A glutamate on one of the target's helices stands out at this site, where an asparagine and neighbouring arginines of a 65-residue minibinder converge on it. The target is a VWFA domain-containing protein from scallops (Pectinidae). All structures and binding effects here are computed, and experiments might show something different.

Target sequence: MISALFLLVVTISTIDGMPYSLDEEATRLLERRGKPVVCDAGKPGSIAFVFDTADGTNDFDDQKDYAAKIAKFLPENGKVSVAGLVYGGSTATTIPLGSETTYDRLVSAINGISEEEHGPRNEAAALTAAAGLLKDSSGEKAIVLFVDGSAADAAAAKAEVEKLEGNEITVFFAFPKSLYSSLETELKEIATEPYSLSLNAMNSLSLAESIGIEFDIKYSC

Starting binder: MDKAVEAALEVLRKSKNLRRAKKYIKYLLEQAILNAKTPEEREYYERAKKEEMAEIQAQIDREKQ

Each design makes swaps in the running best, initially the starting binder. Swapped residues belong to the binder, and the partners they touch belong to the target.

## Design 1

What's the verdict on Ala4→Glu, Val5→Phe and Arg20→Gln? In helix 1, Ala4 touches Val9 and Val5 touches Leu5. In helix 2, Arg20 forms salt bridges with Glu165 and Glu214 and hydrogen bonds with Ser198 and the Leu197 backbone.

Prediction: Unfavourable, with much weaker binding. The binder shifts, Glu4 and Phe5 merely graze the target, and Gln20 only hydrogen-bonds to Thr170. Losing a positive charge between glutamates probably contributes.

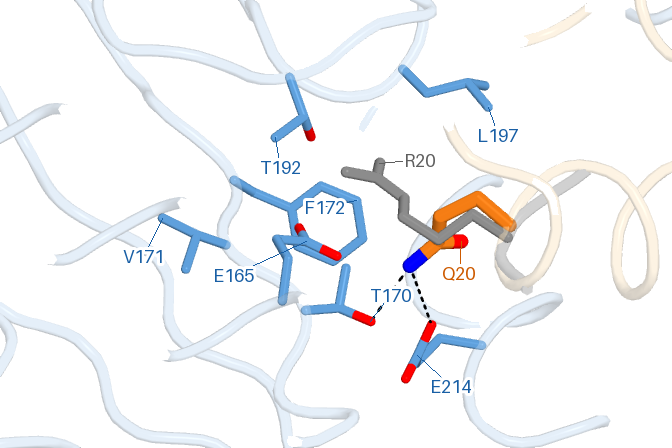
Arg20→Gln, old side chain gray and new orange, with target residues including Glu165, Thr170 and Glu214 in blue. Throughout, dashed lines are the polar contacts of just the one model drawn; the text goes by what most predictions agree on, which may be fewer bonds.

## Design 2

Will Asn17→Gln, Arg19→Met and Tyr24→Ser let the binder engage more strongly? Loop residue Asn17 hydrogen-bonds to Glu165, Arg19 pairs with that glutamate, and Tyr24 lies against Leu197, Ser210 and Ile213.

Prediction: No, far less strongly. No reliable binding arrangement emerges, though methionine's inability to form a salt bridge is one plausible cause.

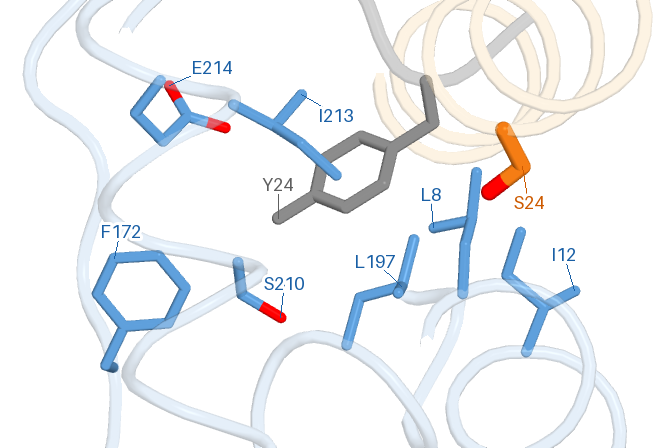
Tyr24→Ser, overlaid on the earlier pose, with target Leu197, Ser210 and Ile213.

## Design 3

Could Ala4→Glu, Val11→Ala and Glu46→Lys boost affinity? Ala4 rests on Val9 and Val11 on Ile12, while Glu46, in helix 3, has no lasting partner.

Prediction: Yes, binding likely improves, making this the running best. Glu4 still touches Val9, Ala11 meets Ile15, and Lys46 stays unengaged. The binder's Arg19 takes over Arg20's salt bridge to Glu214. These contacts do not clearly explain the gain.

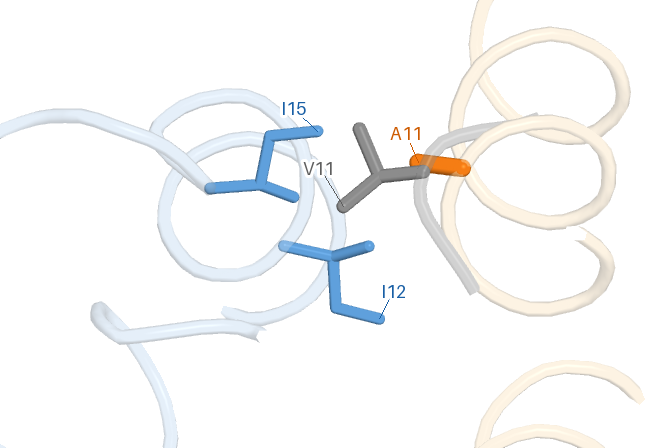
Val11→Ala with target Ile12 and Ile15.

## Design 4

How does binding shift, if at all, with Leu12→Asn, Asn17→Ala and Tyr24→Gln? Leu12 touches Ile12, Asn17 bonds to Glu165, and Tyr24 covers Leu197 and Ile213.

Prediction: It shifts sharply downward. In a different pose, Asn12 disengages, Ala17 meets Glu193, and Gln24 hydrogen-bonds to Ser196. The new polar amides may suit the hydrophobic surface poorly.

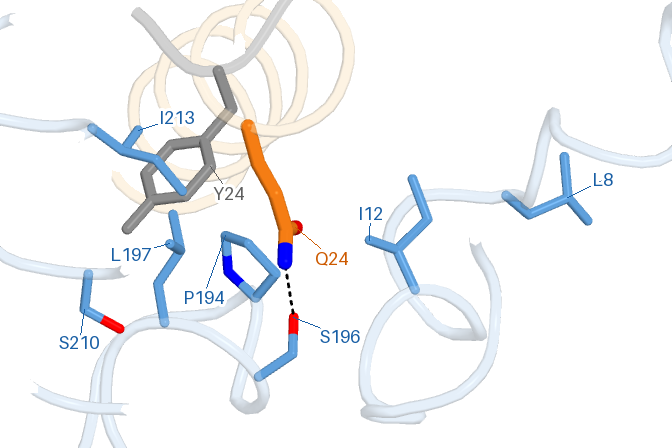
Tyr24→Gln with target Ser196, Leu197 and Ile213.

## Design 5

Would Arg19→Lys, Arg20→Gln and Leu34→Ile tighten or loosen the grip? Both arginines pair with Glu165, and Leu34, further along helix 2, touches Ser220.

Prediction: Loosen it greatly. The binder finds no dependable placement. Lysine keeps a charge, but neither it nor glutamine reproduces arginine's broad hydrogen-bonding head, which may matter here.

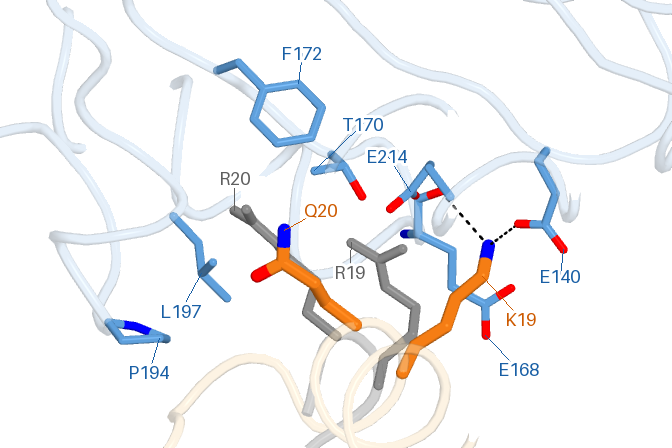
Arg19→Lys and Arg20→Gln with target Glu168, Thr170 and Glu214.

## Design 6

What's the verdict on Ala8→Trp, Arg19→Tyr and Tyr27→Met? Ala8 sits against Val9 and Ile12, Arg19 bridges Glu165 and Glu214, and Tyr27 contacts Leu8, Glu209 and Ile213.

Prediction: Unfavourable, with far weaker binding. The docking is uncertain. Tryptophan may crowd a snug spot, while tyrosine cannot replace arginine's charge.

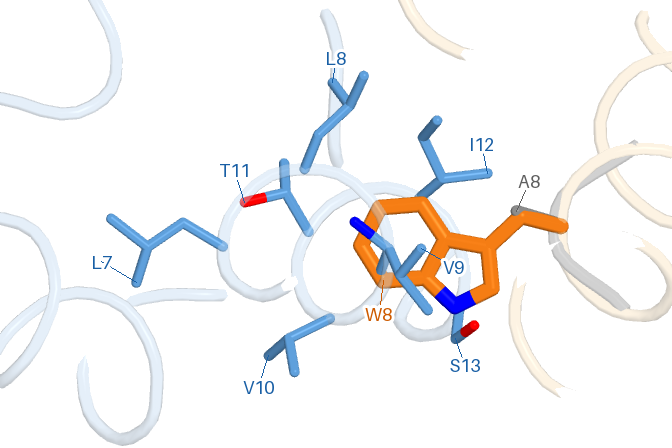
Ala8→Trp, overlaid on the earlier pose, with target Val9 and Ile12.

## Design 7

Will Arg20→Glu, Ala32→Leu and Asn35→His strengthen engagement? Arg20 pairs with Glu165, while late in helix 2 Ala32 grazes Leu5 and Asn35 rests on it.

Prediction: No, it becomes much weaker. No convincing complex forms. Repulsion between the new glutamate and the target's Glu165 is a likely contributor.

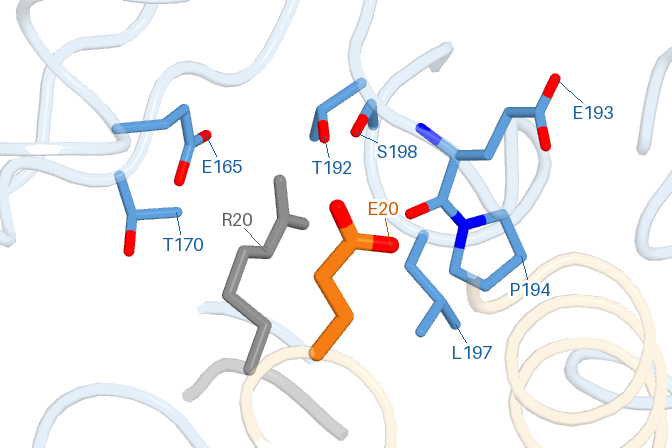
Arg20→Glu, overlaid on the earlier pose, with target Glu165, Thr170 and Ser198.

## Design 8

Could Ala8→Phe, Leu12→Phe and Lys23→His boost affinity? Ala8 and Leu12 both touch Ile12, and Lys23 forms salt bridges with Glu140 and Glu214.

Prediction: No, binding likely drops steeply. The binder's position is unresolved. The phenyl rings may overfill the space around target Ile12, and short, mostly neutral histidine is probably a poor substitute for lysine.

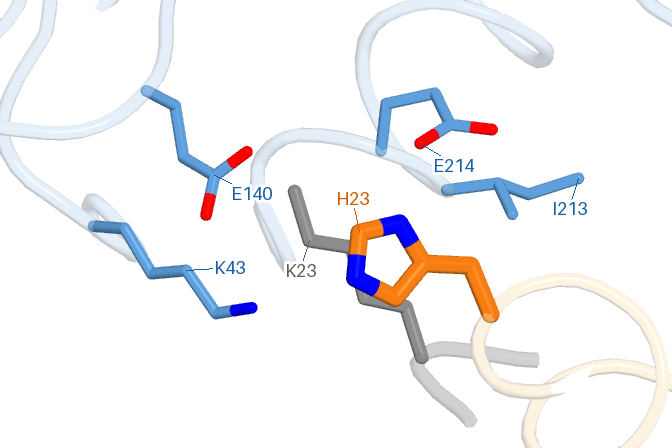
Lys23→His with target Glu140 and Glu214.

## Design 9

How does binding respond to Val5→Leu, Glu30→Trp and Gln31→His? Val5 currently lacks a stable partner, Glu30 pairs with Lys218 near the like-charged Asp216, and Gln31 touches Leu5.

Prediction: It moves far downward. Trp30 lies against Lys218 and Ser220, while binder positions 5 and 31 hold no lasting contact. The lost salt bridge and packing may outweigh any relief from repulsion.

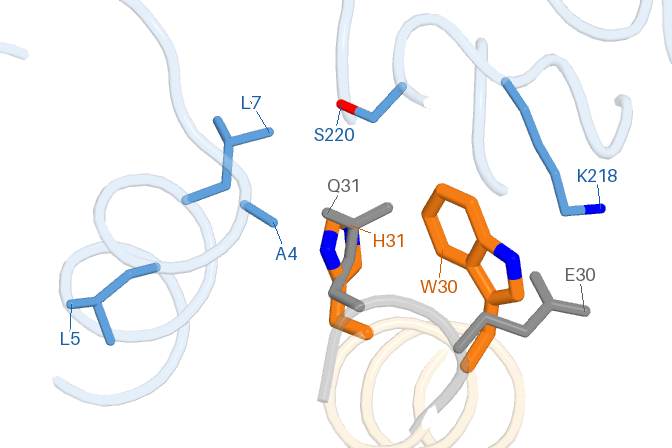
Glu30→Trp and Gln31→His with target Leu5, Lys218 and Ser220.

## Design 10

Would Leu28→Pro, Glu30→Asp and Ala32→Arg tighten or loosen the grip? Leu28 touches Leu8, Glu30 pairs with Lys218, and Ala32 brushes Leu5.

Prediction: Loosen it severely. No trustworthy pose appears. Proline lacks a backbone hydrogen-bond donor and probably distorts helix 2, which carries most of the interface.

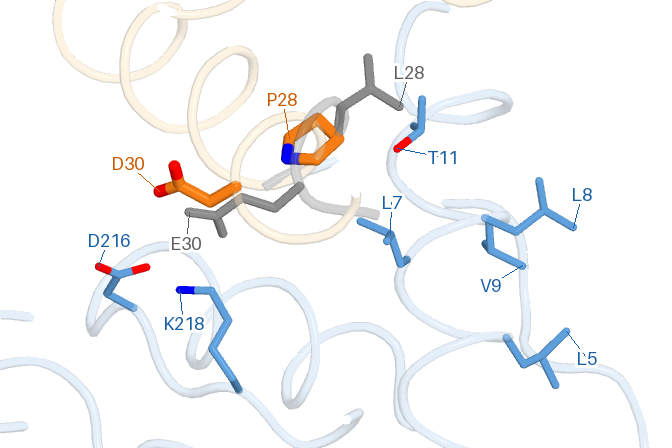
Leu28→Pro and Glu30→Asp with target Leu8, Asp216 and Lys218.

## Design 11

What's the verdict on Glu4→Ser, Arg20→Gln and Leu29→Phe? Glu4 touches Val9, Arg20 links Glu165, Leu197 and Ser198, and Leu29 has no regular partner.

Prediction: Unfavourable, with much weaker binding. Ser4 skims Val9, Phe29 stays unengaged, and Gln20 only brushes Thr170, Leu197 and Glu214. Losing arginine's polar network is the likeliest explanation.

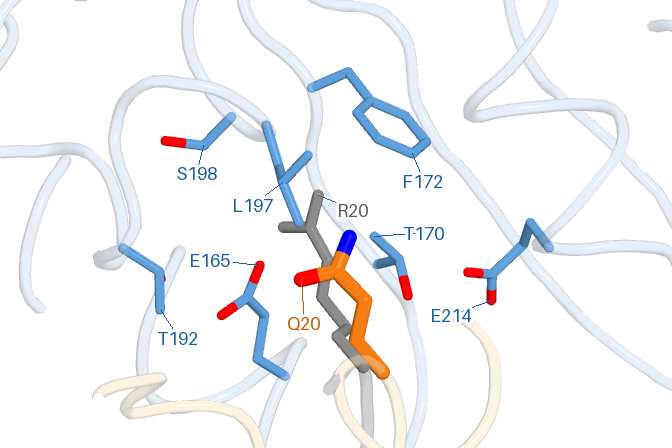
Arg20→Gln with target Glu165, Leu197 and Ser198.

## Design 12

Will Arg20→Gln, Leu34→Glu and Ala58→Glu let the binder engage more strongly? Arg20 pairs with Glu165, Leu34 touches Ser220, and Ala58 lies off the interface in helix 3.

Prediction: No, far less strongly. Gln20 makes only glancing contacts, Glu34 disengages, and the binder's Tyr27 loses Glu209. A more negative binder plausibly suits this acidic site poorly.

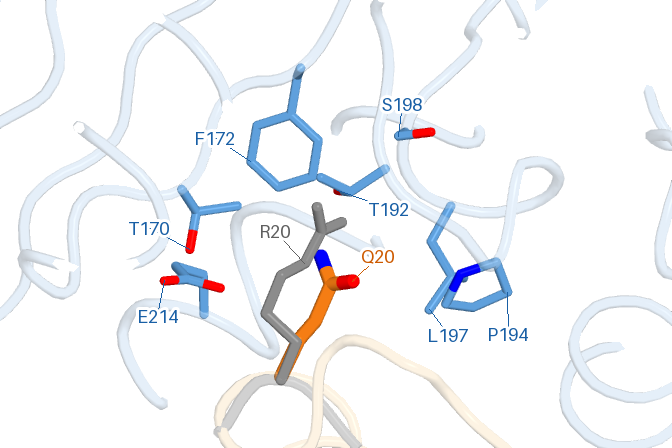
Arg20→Gln with target Thr170, Phe172, Leu197 and Glu214.

## Design 13

Could Glu4→Met, Leu12→Tyr and Lys26→Tyr boost affinity? Glu4 touches Val9, Leu12 touches Ile12, and Lys26 forms a salt bridge with Asp216.

Prediction: No, binding likely falls a long way. Without a settled pose the cause is unclear, but tyrosine removes the charge at position 26 and may fit badly at 12.

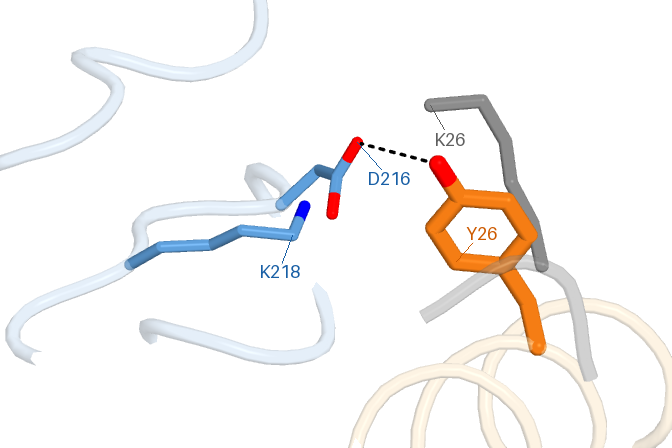
Lys26→Tyr with target Asp216 and Lys218.

## Design 14

How does binding shift, if at all, with Leu12→Tyr, Tyr27→Thr and Leu28→Asn? Leu12 meets Ile12, Tyr27 contacts Leu8, Glu209 and Ile213, and Leu28 also meets Leu8.

Prediction: It shifts steeply downward. The binder moves, Tyr12 and Asn28 lose contact, and Thr27 retains only Ile213. Eroded hydrophobic packing is the probable cause.

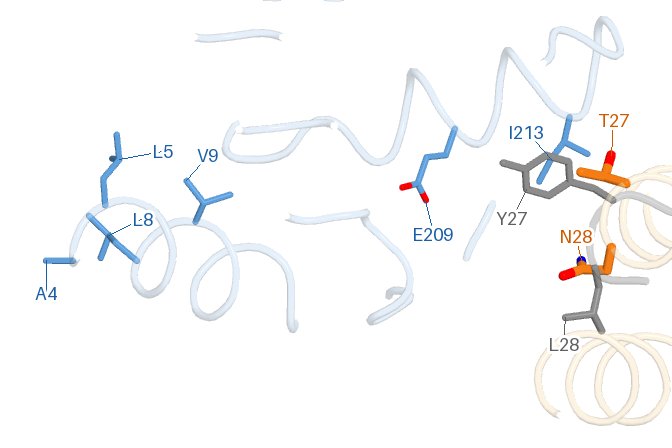
Tyr27→Thr and Leu28→Asn with target Leu8, Glu209 and Ile213.

## Design 15

Would Glu4→Tyr, Tyr24→Lys and Gln31→Met tighten or loosen the grip? Glu4 touches Val9, Tyr24 covers Leu197, Ser210 and Ile213, and Gln31 touches Leu5.

Prediction: Loosen it. Tyr4 disengages and Met31 leaves Leu5. Lys24 keeps Leu197 and hydrogen-bonds to Ser196 but abandons Ile213, suggesting that a charged tip is ill suited to this nonpolar spot.

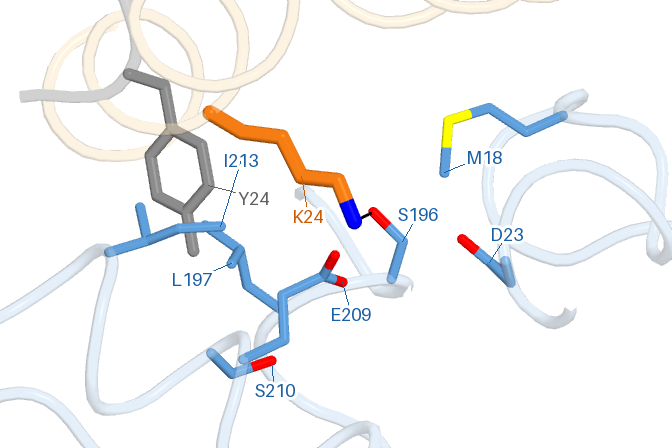
Tyr24→Lys with target Ser196, Leu197 and Ile213.

## Design 16

What's the verdict on Glu4→Ile, Arg19→Tyr and Lys26→Arg? Glu4 touches Val9, Arg19 bonds with Glu165, Glu214 and Thr170, and Lys26 pairs with Asp216.

Prediction: Unfavourable, with far weaker binding. Ile4 contacts Phe6 and Val9, and Arg26 keeps the Asp216 bridge. Tyr19 merely leans on Glu168, so its missing salt bridges are the leading suspect.

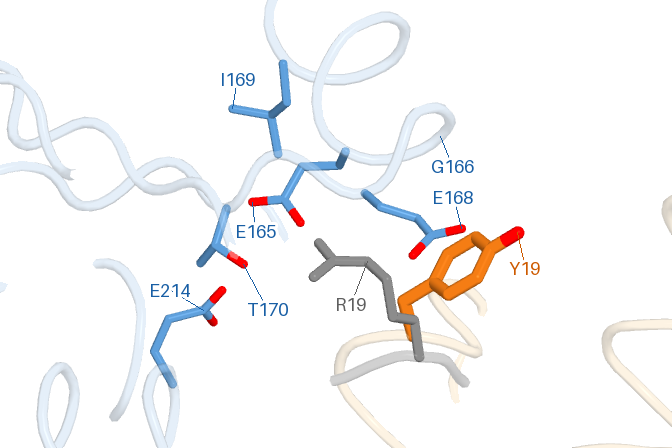
Arg19→Tyr with target Glu165, Glu168, Thr170 and Glu214.

## Design 17

Will Ala11→Val, Tyr24→Ala and Tyr27→His let the binder engage more strongly? Ala11 touches Ile15, Tyr24 covers Leu197, Ser210 and Ile213, and Tyr27 contacts Leu8 and Ile213 while hydrogen-bonding to Glu209.

Prediction: Yes, more strongly, and this becomes the running best. Val11 regains Ile12, and Ala24 touches Ile213. His27 keeps Leu8 and Ile213 and hydrogen-bonds to Asp216 and the Ile217 backbone. The binder's loop gains hydrogen bonds to Thr192 and Glu193. Smaller side chains may let helix 2 seat better, though no swap can be credited alone.

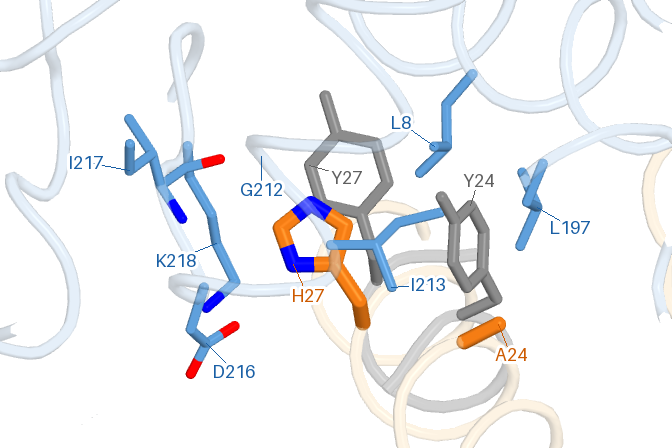
Tyr24→Ala and Tyr27→His with target Leu8, Ile213, Asp216 and Ile217.

## Design 18

Could Leu12→Val, Lys14→Arg and Ser15→Ile boost affinity? Where helix 1 runs into the loop, Leu12 touches Ile12 and Pro194, Lys14 grazes Glu193, and Ser15 rests on Pro194.

Prediction: No, binding likely drops sharply. The pose moves, and none of the new residues holds a contact. The binder's Arg13 gains a salt bridge to Glu193, apparently too little to offset the packing lost around target Ile12.

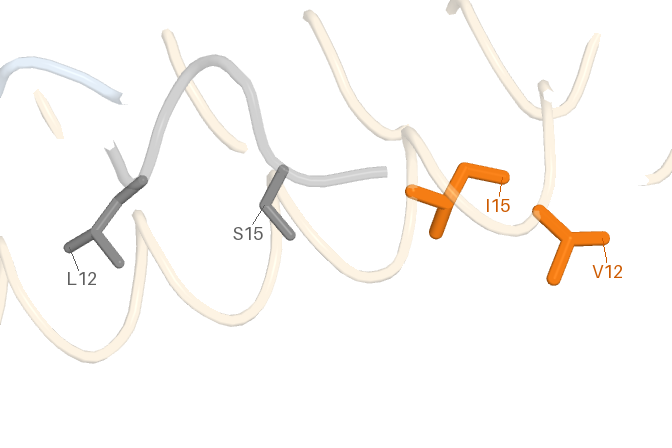
Leu12→Val and Ser15→Ile, with the old binder overlaid on the new pose.

## What the target wants

The best overall is design 17, predicted to bind far better than the start. It carries Ala4→Glu and Glu46→Lys from design 3, adds Tyr24→Ala and Tyr27→His, and restores Val11.

Final binder: MDKEVEAALEVLRKSKNLRRAKKAIKHLLEQAILNAKTPEEREYYKRAKKEEMAEIQAQIDREKQ

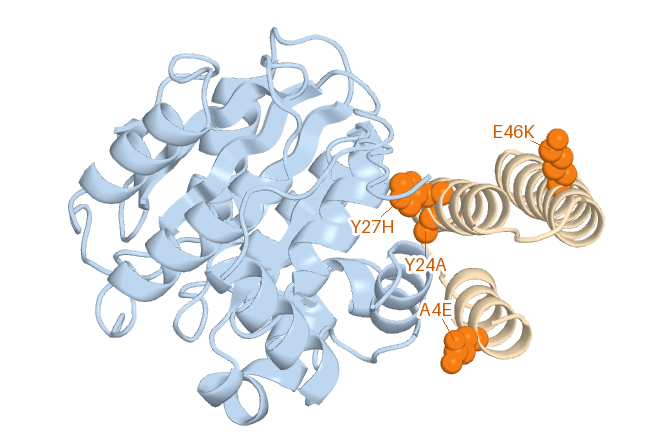
The final complex, target pale blue and binder pale orange, with side chains that differ from the start as orange spheres.

Because swaps always come in groups, preferences at single positions are inferences. The predictions favour positive side chains facing the target's acids: Arg19 and Arg20 at Glu165, Lys23 at Glu140 and Glu214, and Lys26 at Asp216. The binder's Asn17 adds hydrogen bonds, and its Glu30 complements target Lys218.

They also favour modestly sized nonpolar residues, Ala8, Val11, Leu12 and Leu28, against the target helix bearing Leu8 and Ile12, with Gln31 covering target Leu5. Beside target Ile213, the preferred pairing is a small alanine at 24 and a histidine at 27 that both packs and hydrogen-bonds.

Every design that replaces the binder's Leu12, Arg19 or Arg20 is predicted to bind much more weakly. On thinner evidence, the predictions also disfavour bulky rings at 8, polar or charged replacements at 24, and proline within helix 2.